# Designing a minibinder against Leuconostoc acylphosphatase

Target, acylphosphatase from Leuconostoc: MVSYQINVYGRVQGVGFRWFTQQAAERHHISGWVRNKTDGSVEMAIQGEPAAIDRFLTIIAAGPGAYSHVTQLVKTPIAPFEGKNFTIR

Starting minibinder: SPLITLEVEGEDVSLKLAPGMSEEEKEIAFRILVVIQAIAQKILEKYESKLSPVEVYQVRLLRDSALDLIGALSNLSSEEVFKILDEVKKRL

This is the structural model for those sequences.
């Protein structure tokens, strides 16, 4: 299990990004949460198996289609956390 | 009891669905959420400069909370959902 804080920049709010992220997290058994920040970015905490995290982040970087555009994704290691669900805050 | 409720905690705004909705109630909720999203988006496009920073933040959260619930209620792809949203927005 590995755990990260992720900051996602680009056109990522108003495009269904949190819903898309939750769906991807559930499919890949990623626990944590996602929220919108006031600066227009999306922040998440994620935890899962290293290979699942890699697949998840590839999906997140591609985004939910024609209305979104991810320009930057910043990954920072964090301490493990409790819980198996993935929530939208 | 309402199908959709608004929760406010400090500056944060979110929408919640009633538990245990029938399929008919889900369809009604979906239609309402589409209108909420479209109105919120139109407000941002037309009036953002007339709103305080907190009001802008709250309208953005309302729009995005509606999108979260539209996603949760539908079997549609992102692309299909946004086609519907664009059509509704054109009529506002």
């Amino acid at each position: 299990m590995v755990s990260y804080q992720i900051n996602v920049y680009g056109r990522v709010q108003g495009v269904g990004f949190r819903w898309f992220t939750q769906q991807a997290a559930e499919r890949h058994h990623i626990s944590g949460w996602v929220r919108n920040k006031t600066d227009g970015s999306v922040e998440m905490a994620i935890q899962g198996e290293p290979a699942a995290i890699d697949r998840f982040l590839t999906i997140i970087a591609a985004g939910p289609g024609a209305y979104s555009h991810v320009t930057q994704l910043v990954k920072t290691p964090i301490a493990p956390f409790e819980g198996k669900n993935f929530t939208i805050r | 009891s309402p199908l959709i409720t608004l929760e406010v905690e400090g500056e944060d705004v979110s929408l919640k669905l009633a538990p245990g909705m029938s399929e008919e109630e889900k369809e009604i909720a979906f239609r309402i959420l589409v209108v909420i999203q479209a109105i919120a988006q139109k407000i941002l496009e037309k009036y953002e400069s007339k709103l305080s920073p907190v009001e802008v933040y709250q309208v953005r959260l309302l729009r995005d909370s509606a999108l979260d619930l539209i996603g949760a209620l539908s079997n549609l792809s992102s692309e299909e959902v946004f086609k519907i949203l664009d059509e509704v927005k054109k009529r506002l």

Every structure and binding outcome described here was predicted by computation, not measured.

## 1. Leu67Thr

Leu67, in helix 2 of the binder, rested against the target's loop residues Gly14 and Gly16. The Leu67Thr variant was set against the starting design, its parent, and its predicted binding was inferior. It had no reliable pose, perhaps because threonine was too short and polar to cover the loop.

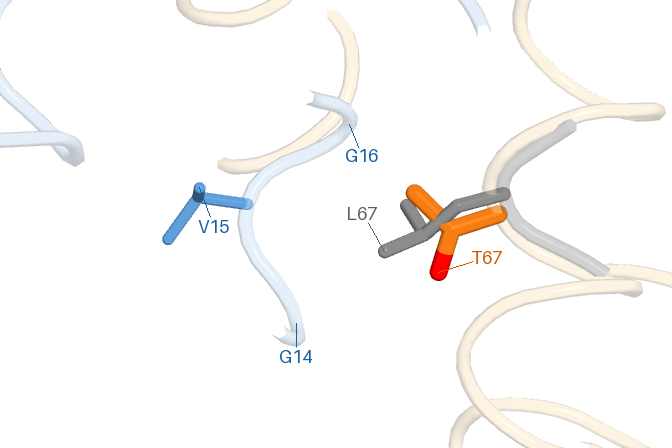
Leu67Thr, with the old side chain in gray, the new one in orange and target Gly14, Val15 and Gly16 in blue. Throughout, dashed lines are the polar contacts of just the one model drawn; a bond that most other predictions lack is treated as absent in the text.

## 2. Leu51Met

Leu51 lay in a binder loop and made no consistent contact with the target. The binder with Leu51Met was expected to bind more avidly than the parent, and it became the new parent. Met51 made no consistent contact either, although binder Ala72 now met target Trp19. The contacts did not explain how the edit helped.

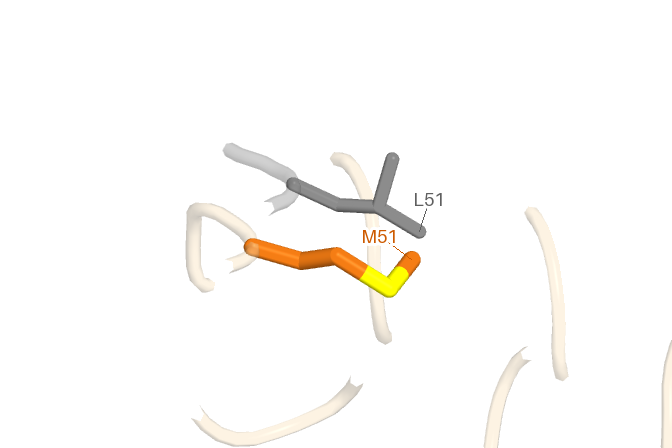
Leu51Met, with no target residue near enough to be drawn.

## 3. Tyr57Phe

Tyr57, in binder helix 2, leaned on target Thr38. Carrying Tyr57Phe, the binder was predicted to attach more firmly, and the edit was carried forward. Phe57 touched target Lys37 as well as Thr38. Without its hydroxyl, the ring may have settled more easily against the nonpolar parts of those side chains.

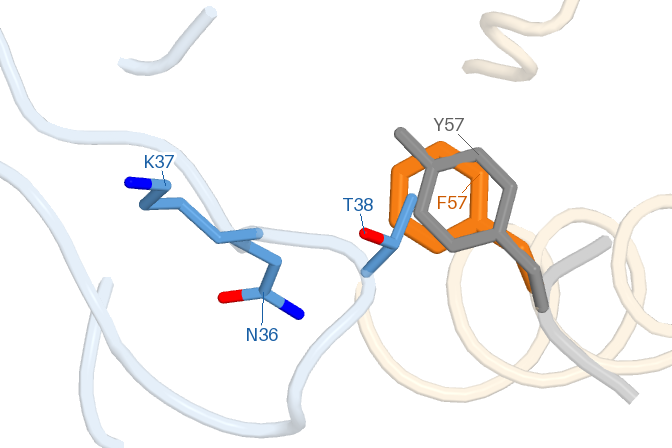
Tyr57Phe beside target Asn36, Lys37 and Thr38.

## 4. Leu67Val

In the current parent, binder Leu67 contacted target Gly14. The Leu67Val change greatly hurt modelled binding. The variant could not be placed on the target with confidence. Valine is nonpolar like leucine, but shorter and branched nearer the backbone, which suggested that reach and shape mattered here.

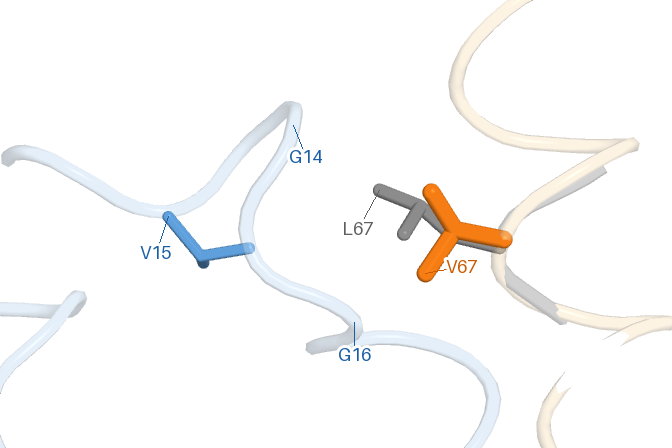
Leu67Val beside target Gly14, Val15 and Gly16.

## 5. Leu67Thr

Threonine again replaced binder Leu67, which touched target Gly14, this time with Met51 and Phe57 present. Following Leu67Thr, the complex showed severely impaired binding in the prediction. No dependable pose emerged, so the two retained edits apparently could not make up for the shorter side chain.

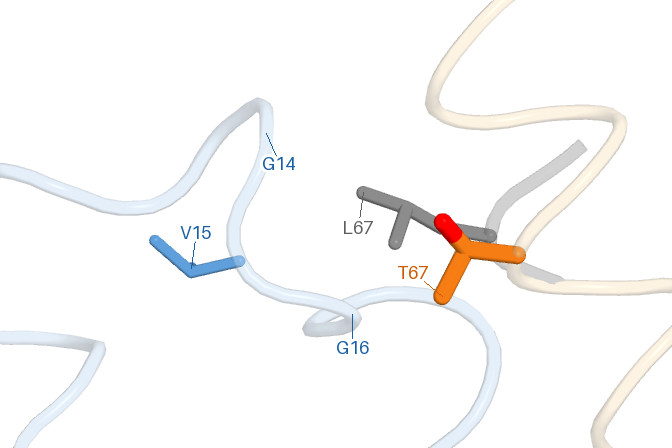
Leu67Thr near target Gly14, Val15 and Gly16.

## 6. Phe57Lys

Lysine replaced binder Phe57, whose ring lay against target Lys37 and Thr38. The Phe57Lys variant's predicted affinity decreased sharply. Its placement was uncertain. The edit exchanged a flat packing surface for a flexible chain, whose positive charge may also have been unwelcome beside target Lys37.

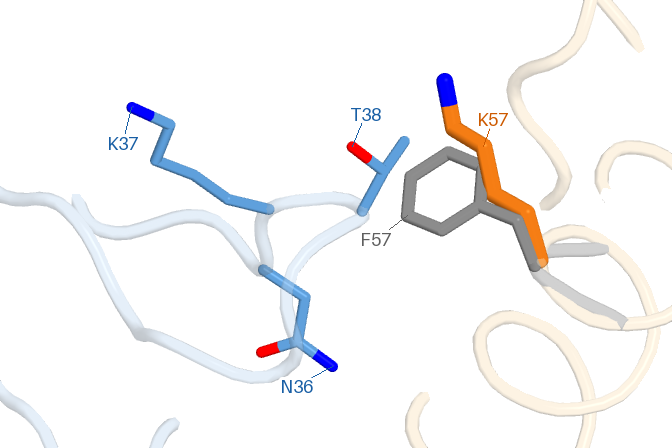
Phe57Lys laid onto the parent's pose, with target Asn36, Lys37 and Thr38.

## 7. Ser65His

Ser65, in binder helix 2, only grazed target Arg18. When the Ser65His variant was compared with the parent, its computed binding was far inferior. No clear binding arrangement was found. The bulkier histidine may have crowded Arg18, which in the parent formed a salt bridge with binder Asp68.

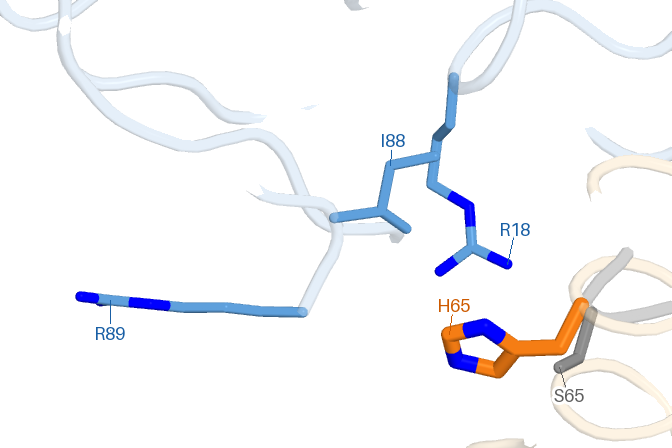
Ser65His beside target Arg18, Ile88 and Arg89.

## 8. Phe57Arg

Arginine took the place of binder Phe57 against target Lys37 and Thr38. The binder with Phe57Arg was expected to bind much less avidly than the parent. It lacked a trustworthy pose. Arginine has a flat end group, but that group is charged and probably made a poor substitute for a nonpolar ring.

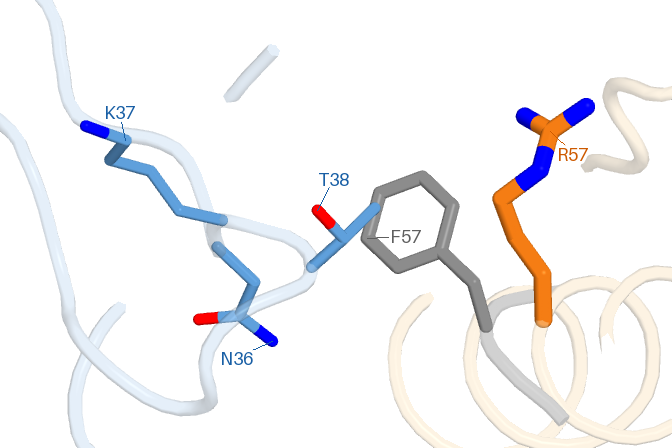
Phe57Arg near target Asn36, Lys37 and Thr38.

## 9. Gly71Asp

Gly71, in binder helix 2, made only glancing contact with target Trp19. Carrying Gly71Asp, the binder was predicted to attach far less firmly. Its position on the target was unresolved. A carboxylate is costly to remove from water, and the aromatic surface around Trp19 probably offered little in return.

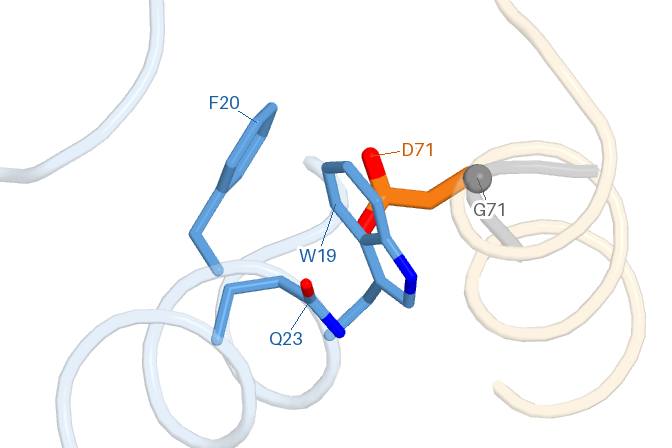
Gly71Asp laid onto the parent's pose, with target Trp19, Phe20 and Gln23.

## 10. Phe57Asp

This edit put a negative charge where binder Phe57 met target Lys37 and Thr38. The Phe57Asp change badly hurt predicted binding. There was no convincing pose, and thus no evidence of a salt bridge to Lys37. Since both signs of charge had fared poorly, loss of the ring was the likeliest shared cause.

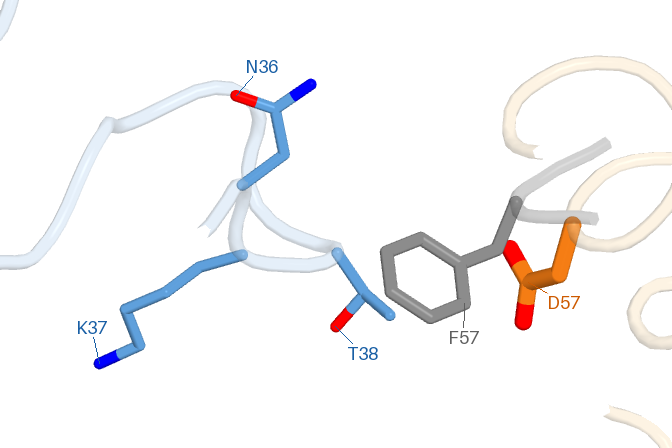
Phe57Asp beside target Asn36, Lys37 and Thr38.

## 11. Phe82Val

Phe82, in binder helix 3, nestled against target Val15 and Tyr67. Following Phe82Val, the modelled complex showed greatly impaired binding. Val82 still touched both residues, and binder Glu79 gained a contact with target Gly65. The smaller side chain probably filled the space less completely, even though it kept the same partners.

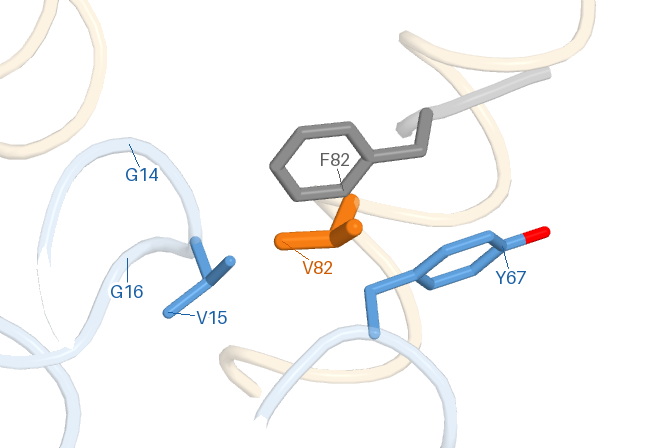
Phe82Val with target Gly14, Val15, Gly16 and Tyr67.

## 12. Phe82Tyr

Tyrosine added a hydroxyl to the ring of binder Phe82, which contacted target Val15 and Tyr67. The Phe82Tyr variant's computed affinity fell steeply. Tyr82 had no persistent contact with the target. The hydroxyl may have found neither room nor a hydrogen-bond partner in the original arrangement.

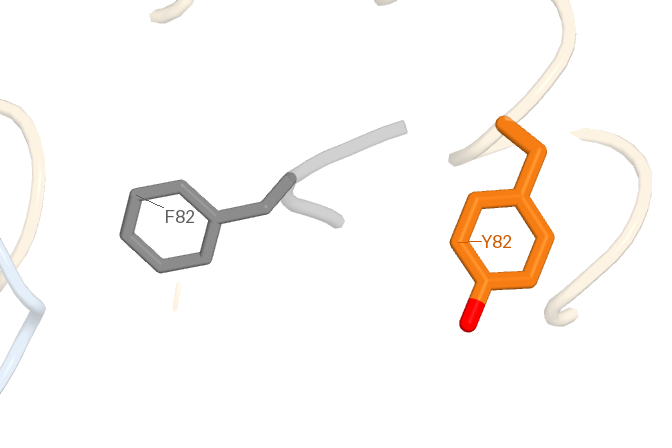
Phe82Tyr, with the parent laid onto the variant's pose and no target residue near enough to be drawn.

## 13. Asp68Tyr

Asp68, in binder helix 2, lay against target Arg18 and Ile88 and formed a salt bridge with the arginine. Set against the parent, the Asp68Tyr variant was far inferior in predicted binding. It could not be positioned reliably. The likely cause was loss of the charge pair, possibly compounded by the ring's bulk.

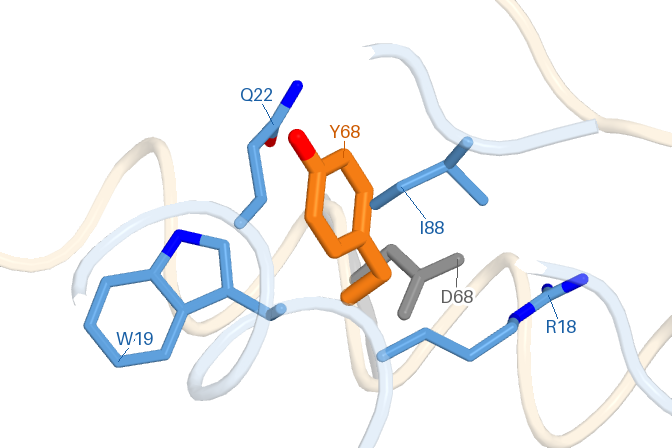
Asp68Tyr laid onto the parent's pose, with target Arg18, Trp19, Gln22 and Ile88.

## 14. Arg60Tyr

Arg60, in binder helix 2, brushed target Gln13 and Thr38. The binder with Arg60Tyr was expected to bind far less avidly than the parent. No well-defined pose was obtained. The arginine's light contacts did not account for so large a loss, although a rigid ring may have fitted poorly there.

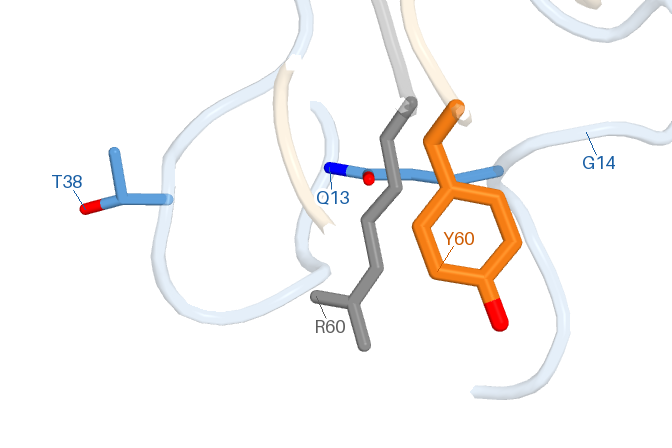
Arg60Tyr beside target Gln13, Gly14 and Thr38.

## 15. Gly71Phe

Binder Gly71, having no side chain, scarcely reached target Trp19. Carrying Gly71Phe, the binder was predicted to attach much more firmly, and it became the parent. Phe71 pressed against target Gly16, Trp19 and Phe20, while binder Ser78 gained a contact with target Tyr67. The ring probably filled a vacant space and buried aromatic target surface, a setting that would also explain the poor result with aspartate.

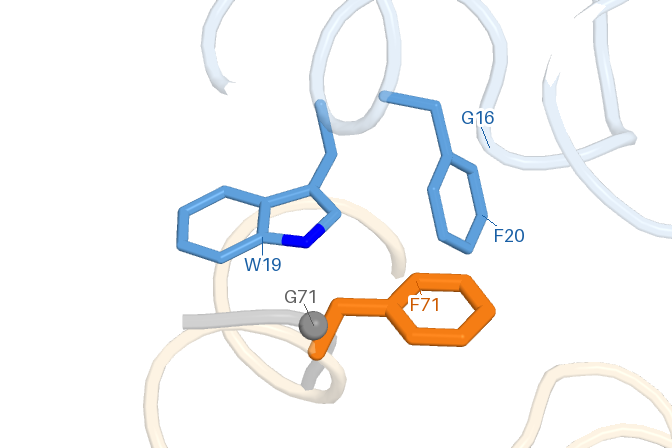
Gly71Phe beside target Gly16, Trp19 and Phe20.

## 16. Phe82Ile

Binder Phe82 still rested on target Val15 and Tyr67 in the new parent. The Phe82Ile change severely hurt computed binding. Ile82 kept only the Tyr67 contact. Binder Leu67 lost target Gly16 and binder Ser78 lost target Tyr67, although binder Asp68 gained a hydrogen bond to the backbone of target Trp19. Replacing the ring with a smaller, branched side chain seemed to disturb packing well beyond this position.

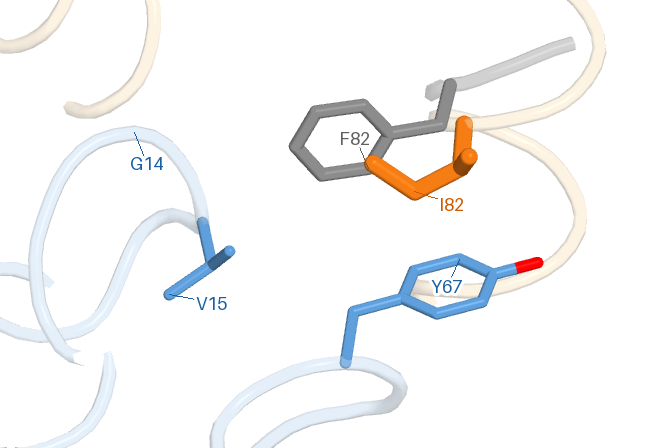
Phe82Ile with target Gly14, Val15 and Tyr67.

## 17. Asp68Leu

Leucine replaced binder Asp68, which paired with target Arg18 and touched target Ile88. Following Asp68Leu, the complex showed much weaker predicted binding. Its geometry was uncertain. Leucine roughly resembles aspartate in shape but has no charge, so the result pointed to the salt bridge as the important feature.

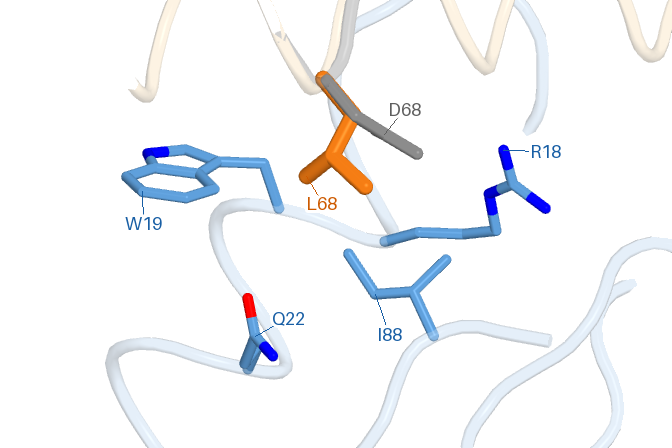
Asp68Leu laid onto the parent's pose, with target Arg18, Trp19, Gln22 and Ile88.

## 18. Phe71Arg

Arginine replaced binder Phe71, which covered target Gly16, Trp19 and Phe20. The Phe71Arg variant's modelled affinity decreased greatly. No credible pose was found. Although arginine can stack on aromatic rings, this patch appeared to prefer an uncharged, hydrophobic partner.

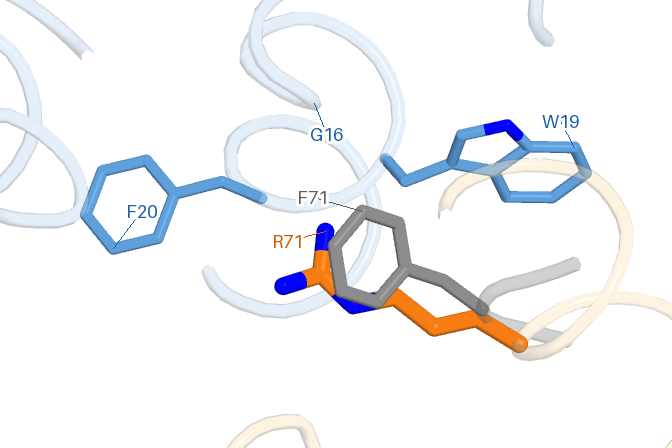
Phe71Arg near target Gly16, Trp19 and Phe20.

## 19. Leu67Thr

With Phe71 present, binder Leu67 lay across target Gly14, Val15 and Gly16. The Leu67Thr variant was weighed against this parent, and its predicted binding was inferior. Thr67 merely skimmed Gly16, supporting the idea that leucine's length was needed to cover the loop.

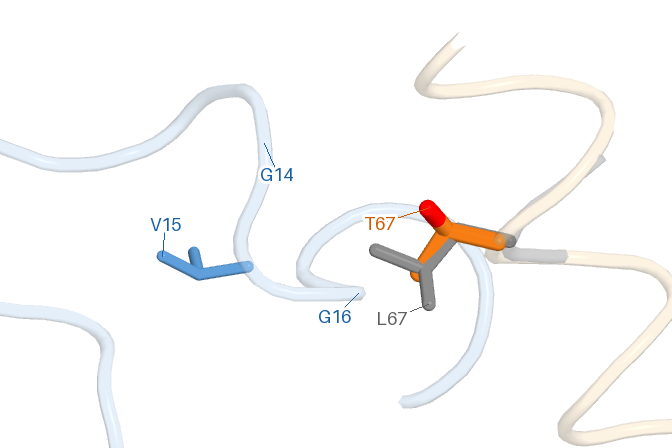
Leu67Thr with target Gly14, Val15 and Gly16.

## The resulting design

Variant 15 was the best overall. It combined Leu51Met, Tyr57Phe and Gly71Phe, had a confidently modelled interface, and was predicted to bind far better than the starting design.

Final sequence: SPLITLEVEGEDVSLKLAPGMSEEEKEIAFRILVVIQAIAQKILEKYESKMSPVEVFQVRLLRDSALDLIFALSNLSSEEVFKILDEVKKRL

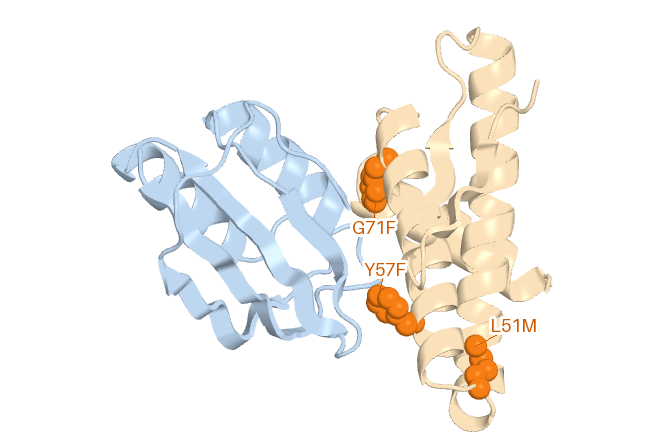
The whole final complex, with the target in pale blue, the binder in pale orange and the side chains of binder Met51, Phe57 and Phe71 as orange spheres.

## What this target wants from a binder

The predictions favored an interface carried by binder helices 2 and 3, with phenylalanine at three positions. Binder Phe71, the source of the largest gain, covered target Gly16, Trp19 and Phe20. Binder Phe57 lay on target Lys37 and Thr38, and binder Phe82 on target Val15 and Tyr67. They also favored leucine at binder position 67, spanning the target loop from Gly14 to Gly16, and negatively charged aspartate at 68, opposite target Arg18. Binder Met51 was preferred to leucine for reasons that remained unclear.

Binder Arg63 touched target Gly14, binder Asp64 formed hydrogen bonds with target Asn36 and the Gly14 backbone, and binder Ser78 met target Ala66 and Tyr67. These positions were never edited, so their preferences were untested.

On the binder, the predictions argued against charges at 57 or 71, short branched side chains at 67 or 82, a ring hydroxyl at 82 or, less strongly, at 57, and removal of the charge at 68. They also disfavored tyrosine at 60 and histidine at 65, so light contact with the target did not by itself mark a good place for a ring.